Engineer: The target is the epidermal differentiation-specific-like protein of Callorhinchus milii.

Target sequence: MSITLYNETSLGGGGQTYTEDVPDMKDFSNRARSLKVEGYPWVAFTKKAFQGEFKIYRVGQYMNLNDFAVKISSLRVIKESLENPQITLYKNVNYTGARKDIFEEIDNVDQIKKEIGGEISSHKIKEGVWILCKDEHFCGERMFTKENVPNYVQIGWKNQLSSLKPLTPSDFE

Starting minibinder: NELTEEERQQLINYLRMLIEQVKNGEVDLTTVWLGVHGGEKSGDPEIAALVKELIAAIDEYEAQ

A model of the two together, with the target as the first chain:
Amino acid sequence: MSITLYNETSLGGGGQTYTEDVPDMKDFSNRARSLKVEGYPWVAFTKKAFQGEFKIYRVGQYMNLNDFAVKISSLRVIKESLENPQITLYKNVNYTGARKDIFEEIDNVDQIKKEIGGEISSHKIKEGVWILCKDEHFCGERMFTKENVPNYVQIGWKNQLSSLKPLTPSDFE
Amino acid sequence: NELTEEERQQLINYLRMLIEQVKNGEVDLTTVWLGVHGGEKSGDPEIAALVKELIAAIDEYEAQ
């Protein structure tokens, strides 16, 4: 139930194994050239604290990280079930006001905003893992999220959400 | 996007709370770095100064 990162291609060189979320890889940050995933899928991010670009690695061996070589700086494990995704979007902060339960991808949130009467300001995740995007059709800056977010202002996403989708196996490397 | 005055004050208060938590060793690094990201998006000079202070506090905490 782990991810092992290697500083050479083909699972070579020194390996570092992780079994839980790693917001700061410290001395191994920006060193991996290959990796192996066992048990659960893992997300690799190009910045600390799960920021930047990300790729999702299913169970397997990745002999060459290509454009992610020497860029991985933080990691998250995906232990959540992906079968019955549900996220609730709220008009107001702190999970209040009009709301909409979402179970599938939404390539443009305009209709949701009409239904709730305003912008989206907070969300709760009931199940699954979600990718939120600042542009329509799942484009633009993306946020990988598996947490409740009580106030989009606090994370720089006020009036920014334009599309969202549940994580599915089609998103894996 | 422009913050309302209420939202601006709430973000200022939030960043000050995070700075205090980091200085007191009460650190969730994921939450703190998300706060840095949120503050950097605001474009407000007072908030930018708090973000710099927060980053300095994180650096000091990690150096211990």
């Amino acid at each position: 139930m782990s991810i092992t990162l290697y500083n050479e291609t083909s699972l070579g060189g020194g390996g570092q194994t992780y079994t839980e979320d790693v917001p700061d890889m410290k001395d191994f940050s920006n060193r991996a050239r290959s990796l192996k995933v066992e048990g659960y899928p893992w997300v690799a991010f190009t910045k600390k604290a799960f920021q930047g670009e990300f790729k999702i690695y299913r169970v397997g061996q990745y002999m060459n990280l290509n454009d992610f070589a020497v860029k991985i700086s933080s990691l998250r494990v995906i232990k959540e079930s992906l079968e019955n995704p549900q996220i609730t979007l709220y008009k107001n902060v702190n999970y209040t006001g009009a709301r909409k339960d979402i179970f599938e991808e939404i390539d443009n949130v305009d209709q949701i905003k009409k239904e709730i009467g305003g912008e989206i300001s907070s969300h709760k995740i009931k199940e699954g893992v979600w990718i939120l995007c600042k542009d329509e059709h799942f484009c633009g800056e993306r946020m990988f999220t598996k947490e409740n977010v009580p106030n989009y202002v606090q994370i720089g996403w006020k009036n920014q959400l334009s599309s969202l989708k549940p994580l599915t196996p089609s998103d894996f490397e | 996007n422009e913050l309302t005055e209420e939202e601006r004050q709430q973000l200022i208060n939030y960043l000050r709370m995070l700075i205090e938590q980091v200085k007191n060793g009460e650190v969730d690094l994921t939450t703190v770095w998300l706060g840095v990201h949120g503050g950097e998006k605001s474009g407000d000079p007072e908030i930018a100064a708090l973000v710099k202070e927060l980053i300095a506090a994180i650096d000091e905490y990690e150096a211990q």

Analyst: All structures and binding effects here are computed predictions, not experimental findings.

Engineer: Binder Glu7, in the first helix, rests against target Val153 and forms a salt bridge with Lys158. Suppose Glu7Met were present. Would this be a poorer binder?

Analyst: Yes, a far poorer one is predicted, with no reliable docked arrangement. Methionine offers hydrophobic contact but cannot pair with lysine's charge, which probably matters here.

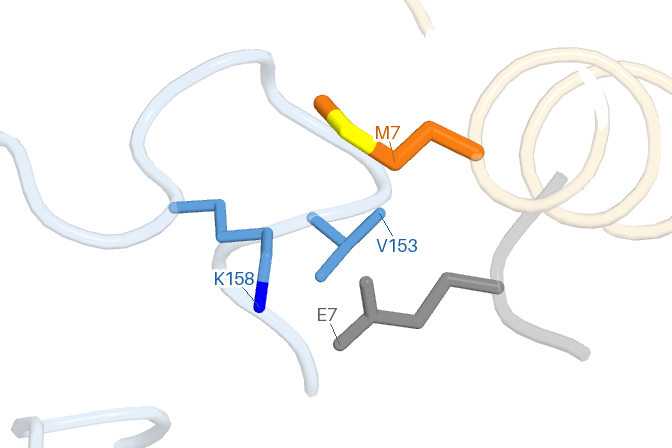
Glu7Met beside target Val153 and Lys158, with the old side chain gray, the new one orange and target residues blue. In every panel, a dashed line is a polar contact in that particular model; the text follows the consensus of the predictions, so the two can differ.

Engineer: Binder Gln10 grazes target Asn151, while His37, in the second helix, contacts Gln51 and hydrogen-bonds to Glu141. Can I order Gln10Asp with His37Leu without worrying about losing binding?

Analyst: Yes, predicted binding holds about steady. Asp10 makes no lasting contact, Leu37 lies against target Ala49 and Gln51, and binder Glu62 gains a salt bridge to target Lys26. These may offset the lost hydrogen bond. The baseline stays.

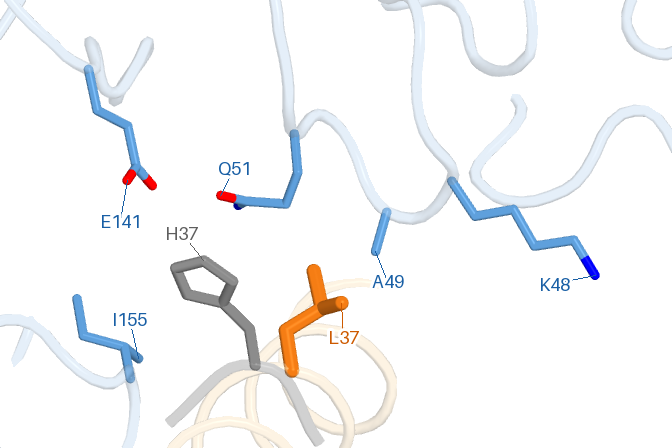
His37Leu with target Ala49, Gln51 and Glu141.

Engineer: Binder Leu11 brushes target Val153 and Gln154, and Ala63 has no stable contact. Would you expect Leu11Tyr with Ala63Ser to loosen the hold?

Analyst: Yes, the predicted hold loosens greatly, leaving no trustworthy pose. Tyrosine may crowd that target helix, though neither substitution is tested alone.

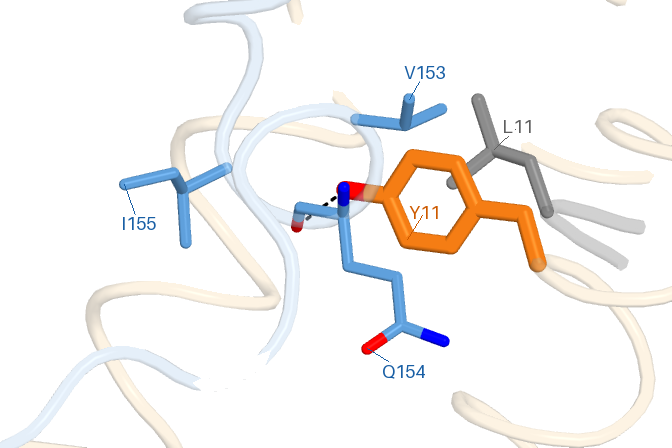
Leu11Tyr near target Val153, Gln154 and Ile155.

Engineer: Binder Glu2, in the opening loop, makes a backbone hydrogen bond to target Lys158. Categorise Glu2Ala: affinity-enhancing, affinity-reducing or affinity-neutral.

Analyst: Affinity-neutral, by prediction. Ala2 keeps the bond, which presumably needs no particular side chain. The baseline is unchanged.

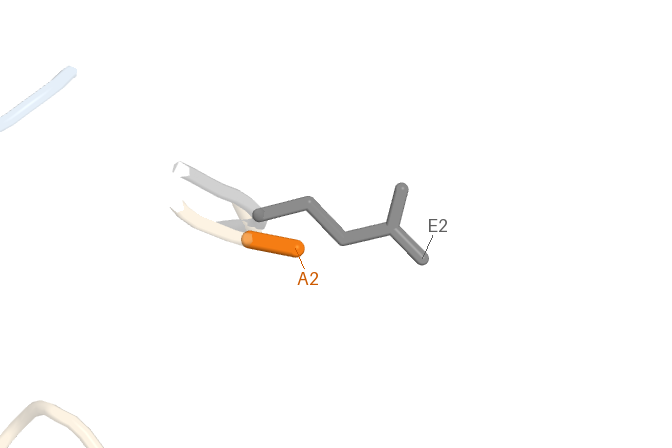
Glu2Ala, with no target residue close enough to be drawn.

Engineer: Binder Thr4 just reaches target Lys158, and Glu62, in the third helix, sits near the like-charged target Asp24. What does Thr4Trp with Glu62Arg do to the strength of the complex?

Analyst: It weakens the modelled complex sharply, and no convincing pose emerges. Arginine might suit Asp24, but target Lys48 is also nearby and could repel it. Tryptophan's bulk could equally be responsible.

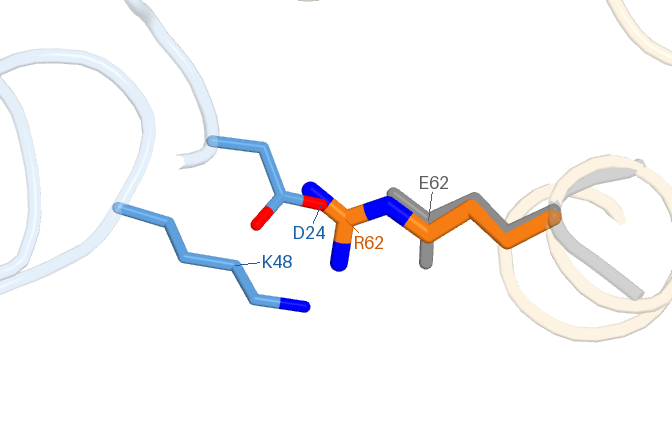
Glu62Arg overlaid on the baseline pose, with target Asp24 and Lys48.

Engineer: Binder Asn1 touches target Asn159, and Trp33, in the second helix, leans on target Ala49. How does Asn1His with Trp33Arg alter recognition?

Analyst: Predicted recognition becomes much worse, with no dependable placement. Trading a broad aromatic face for a flexible, charged chain is a plausible cause, but His1 may contribute.

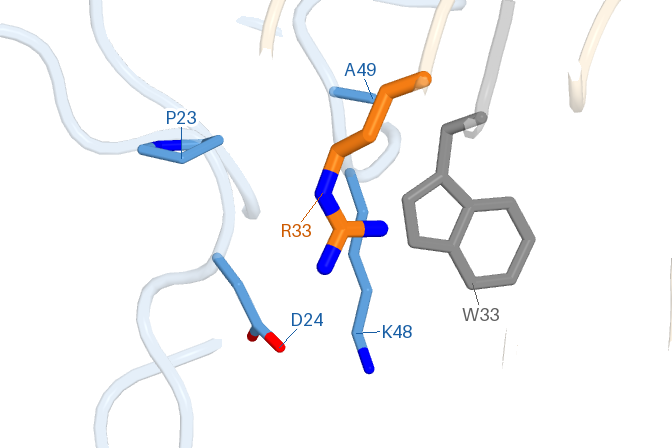
Trp33Arg near target Pro23, Asp24, Lys48 and Ala49.

Engineer: Binder Tyr14 contacts target Gln154. Binder Lys41 forms a salt bridge with Glu141, touches Gly156 and lies near the like-charged Lys134. Suppose Tyr14Met and Lys41Gly were present. Would this be a poorer binder?

Analyst: Yes, it is predicted to be poorer. Met14 still meets target Gln154, now joined by binder Leu11, but Gly41 loses touch with the target. The missing salt bridge and glycine's tendency to destabilise helices are likely factors, though the substitutions aren't separated.

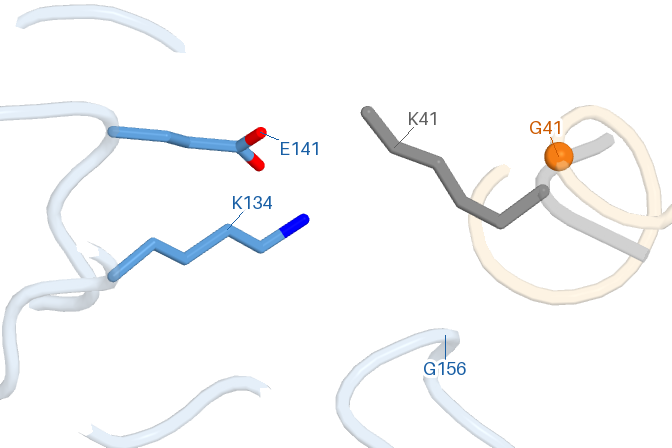
Lys41Gly with target Lys134, Glu141 and Gly156.

Engineer: Binder Thr4 skims target Lys158, which Glu7 pairs with while touching Val153. Can I order Thr4Glu with Glu7Leu without risking binding?

Analyst: No, predicted binding drops steeply, and the pose is uncertain. If losing the charge at position 7 is the cause, an acid at position 4 does not make up for it.

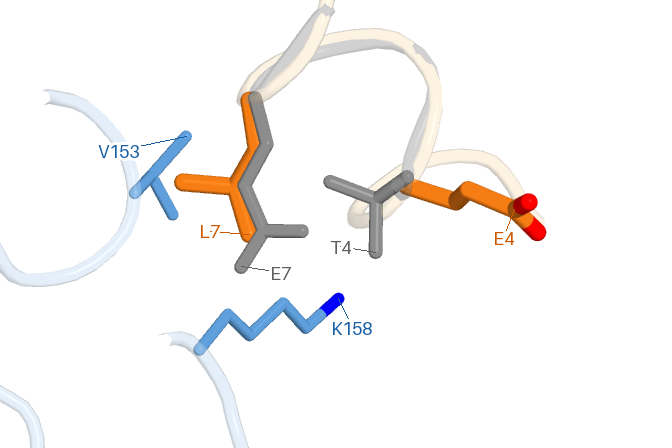
Glu7Leu and Thr4Glu overlaid on the baseline pose, with target Val153 and Lys158.

Engineer: Binder Asn1 rests on target Asn159, and Thr4 lightly meets Lys158. Would you expect Asn1Lys with Thr4Val to loosen the hold?

Analyst: Yes, it loosens in the prediction. Neither new residue keeps a steady contact. Binder His37 gains a hydrogen bond to target Gln51, but Glu2 loses its backbone bond to Lys158, and Lys41 leaves Gly156. Extra positive charge near target Lys158 may unsettle the binder's opening loop.

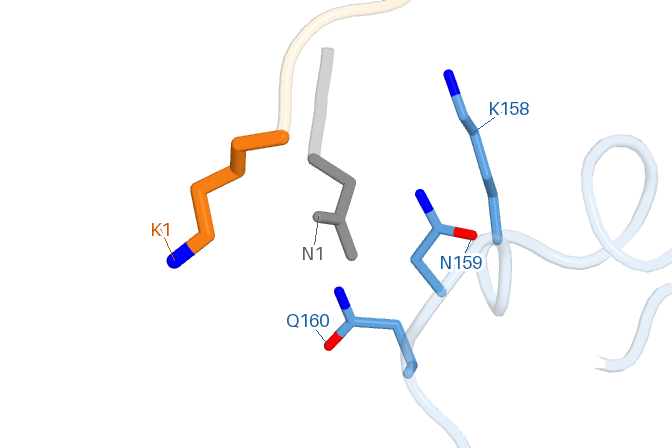
Asn1Lys near target Lys158, Asn159 and Gln160.

Engineer: Binder Gly38, in the second helix, makes glancing contact with target Gln154, Ile155 and Gly156. Categorise Gly38Trp by its effect on affinity.

Analyst: Strongly affinity-reducing, as computed, with no credible docking. The helix passes close to the target here, probably leaving too little room for tryptophan.

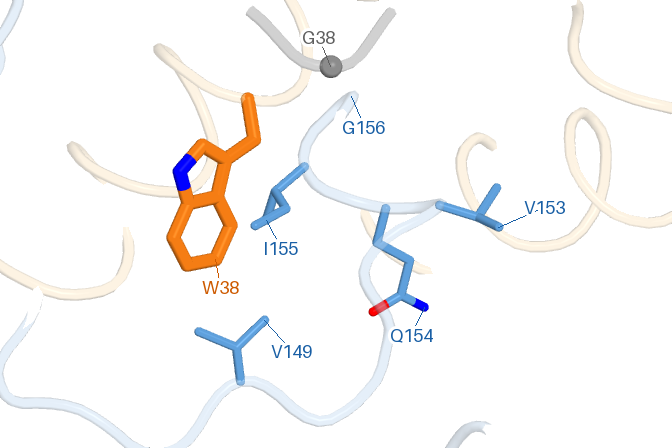
Gly38Trp with target Val153, Gln154, Ile155 and Gly156.

Engineer: Binder His37 touches target Gln51 and hydrogen-bonds to Glu141. What does His37Asp do to the strength of the complex?

Analyst: It weakens the predicted complex. Asp37 only brushes target Gln51 and Ile155, although binder Leu34 now reaches Gln51. Aspartate likely fills the space poorly and brings negative charge toward target Glu141.

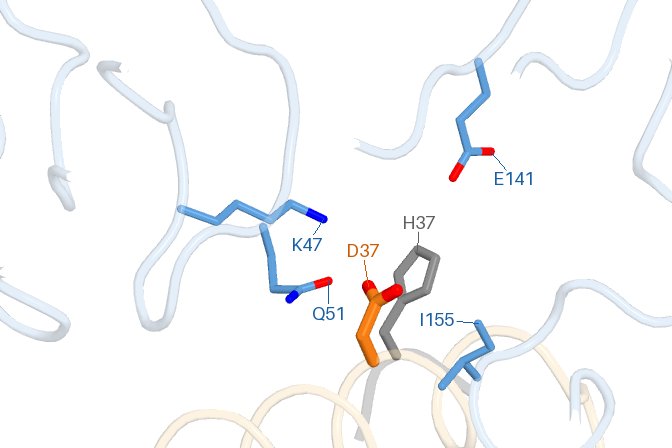
His37Asp with target Gln51, Glu141 and Ile155.

Engineer: How does Glu7His alter recognition, given binder Glu7's contact with target Val153 and salt bridge to Lys158?

Analyst: Modelled recognition worsens greatly, and no pose is reliable. Histidine is polar but lacks the negative charge, which suggests polarity alone is insufficient.

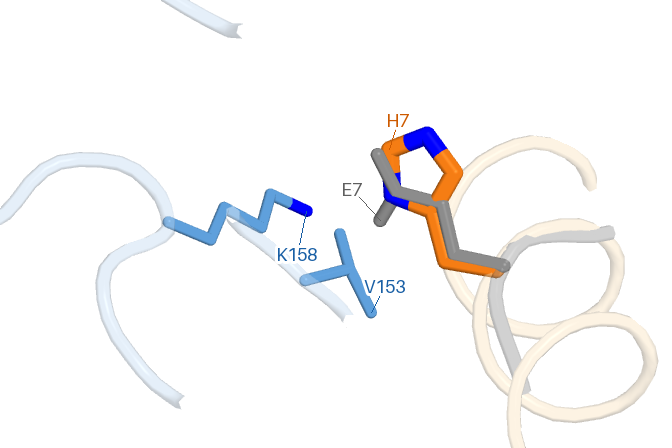
Glu7His overlaid on the baseline pose, with target Val153 and Lys158.

Engineer: Suppose His37Tyr replaced the binder histidine that meets target Gln51 and Glu141. Would this be a poorer binder?

Analyst: No, a better one is predicted. Tyr37 lies against target Lys47 and Gln51 and hydrogen-bonds to the Lys48 backbone, while binder Leu34 also contacts Gln51. The larger ring probably adds packing while its hydroxyl reaches a polar partner. This mutant becomes the baseline.

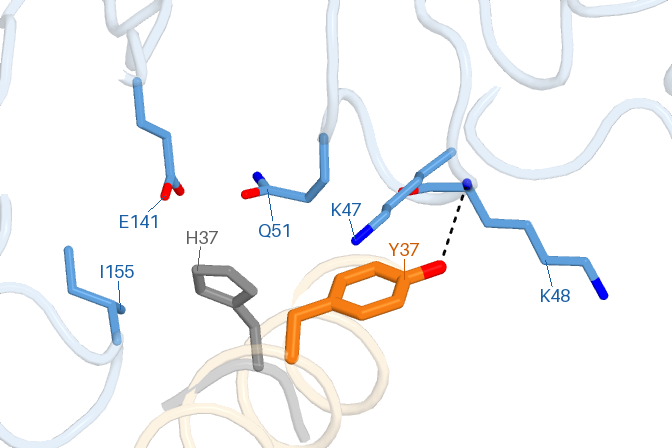
His37Tyr with target Lys47, Lys48, Gln51 and Glu141.

Engineer: Binder Gly38 skims target Gln154, Ile155 and Gly156, while Lys52, in the third helix, has no steady contact. Can I order Gly38Ala with Lys52Glu without risking binding?

Analyst: Yes, predicted binding improves. Ala38 nestles against target Ile155, and Glu52 stays out of contact. Binder Leu3 and Leu11 pick up target Val153, and Leu29 meets Pro23, while Tyr37 gives up Lys47, Lys48 and Gln51. A methyl group may fit where tryptophan cannot and steady the helix, but Glu52 could contribute. Both substitutions join the baseline.

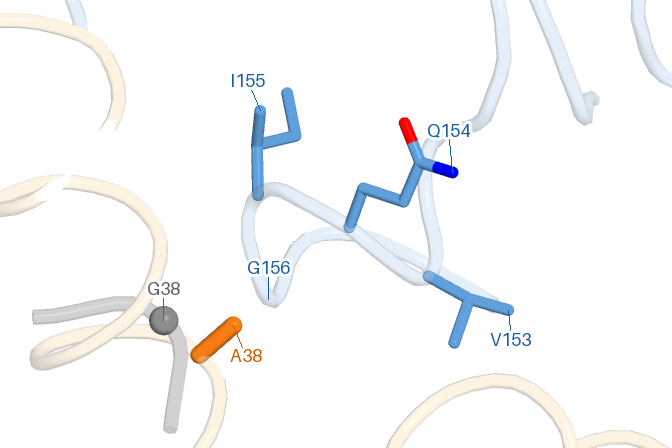
Gly38Ala with target Val153, Gln154, Ile155 and Gly156.

Engineer: Binder Thr30, early in the second helix, sits against target Phe50. Would you expect Thr30Val to loosen the hold?

Analyst: No, the computed hold tightens. Val30 keeps the Phe50 contact, though binder Leu11 slips off target Val153. Valine retains threonine's shape with a methyl replacing the hydroxyl, likely a better match for an aromatic ring. It enters the baseline.

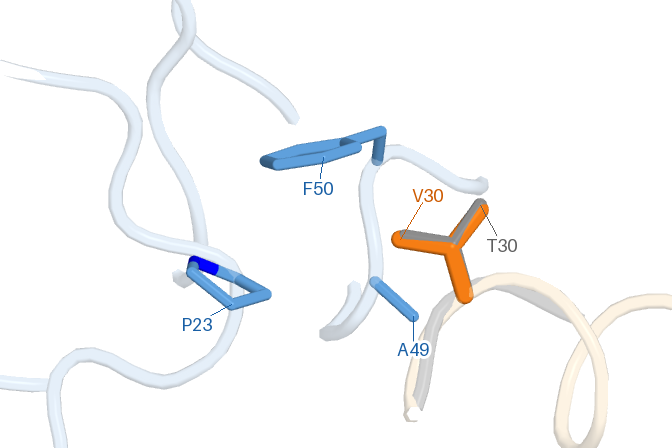
Thr30Val with target Pro23, Ala49 and Phe50.

Engineer: Binder Gly35, in the same helix, grazes target Gln154. Categorise Gly35Asn by its effect on affinity.

Analyst: Predicted to be strongly affinity-reducing. Asn35 still only grazes Gln154. Binder Trp33 loses its backbone hydrogen bond to target Gln51, and Tyr37 loses those it makes to Lys134 and Glu141 in the baseline. New contacts from binder Asn1, Glu2 and Tyr37 to target Asn159, Lys158 and Lys47, respectively, apparently don't compensate. The added side chain may nudge the helix out of place, and the baseline keeps glycine.

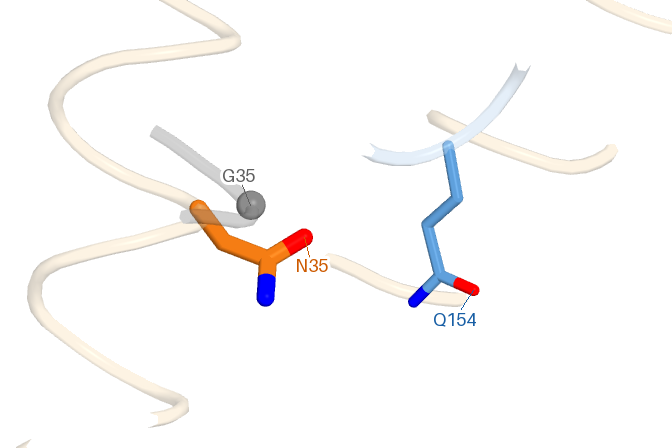
Gly35Asn beside target Gln154.

Engineer: Which design is best overall?

Analyst: The one carrying Thr30Val, His37Tyr, Gly38Ala and Lys52Glu. It is predicted to bind far better than the start, with a confidently modelled interface.

Final sequence: NELTEEERQQLINYLRMLIEQVKNGEVDLVTVWLGVYAGEKSGDPEIAALVEELIAAIDEYEAQ

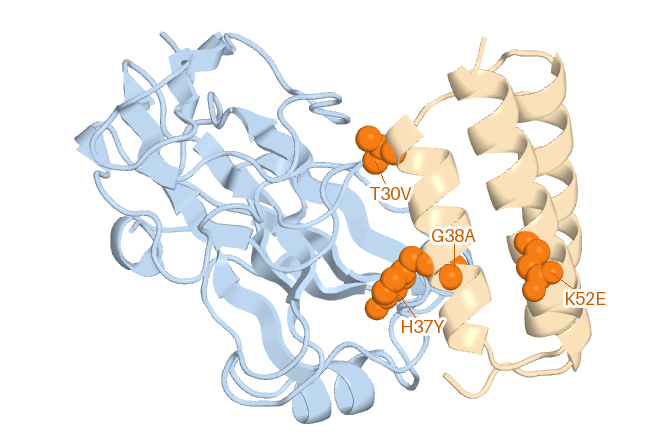
The final complex, with the target pale blue, the binder pale orange and side chains that differ from the start as orange spheres.

Engineer: What does this target want from a binder?

Analyst: The predictions favor a close-fitting second helix. It presents hydrophobic Leu29, Val30, Trp33 and Leu34 to target Pro23, Phe50, Ala49 and Ile155, respectively. Binder position 37 does best with tyrosine, which in the final model hydrogen-bonds to target Lys134 and Glu141 and rests against Ile155 and Gly156. Small residues suit the tight spots: glycine at 35 and alanine at 38, the latter assessed only alongside Glu52.

Around that helix, the models favor salt bridges from binder Glu7 to target Lys158, Lys41 to Glu141, and Glu62 to Lys48, with the clearest evidence for Glu7. Binder Leu3 and Tyr14 add packing against target Val153 and Gln154.

The predictions argue against removing the acid at binder position 7, or placing asparagine at 35, aspartate at 37 or tryptophan at 38. Tyrosine at 11, arginine at 33 or 62, and glycine at 41 also look risky, though each appears only with another substitution.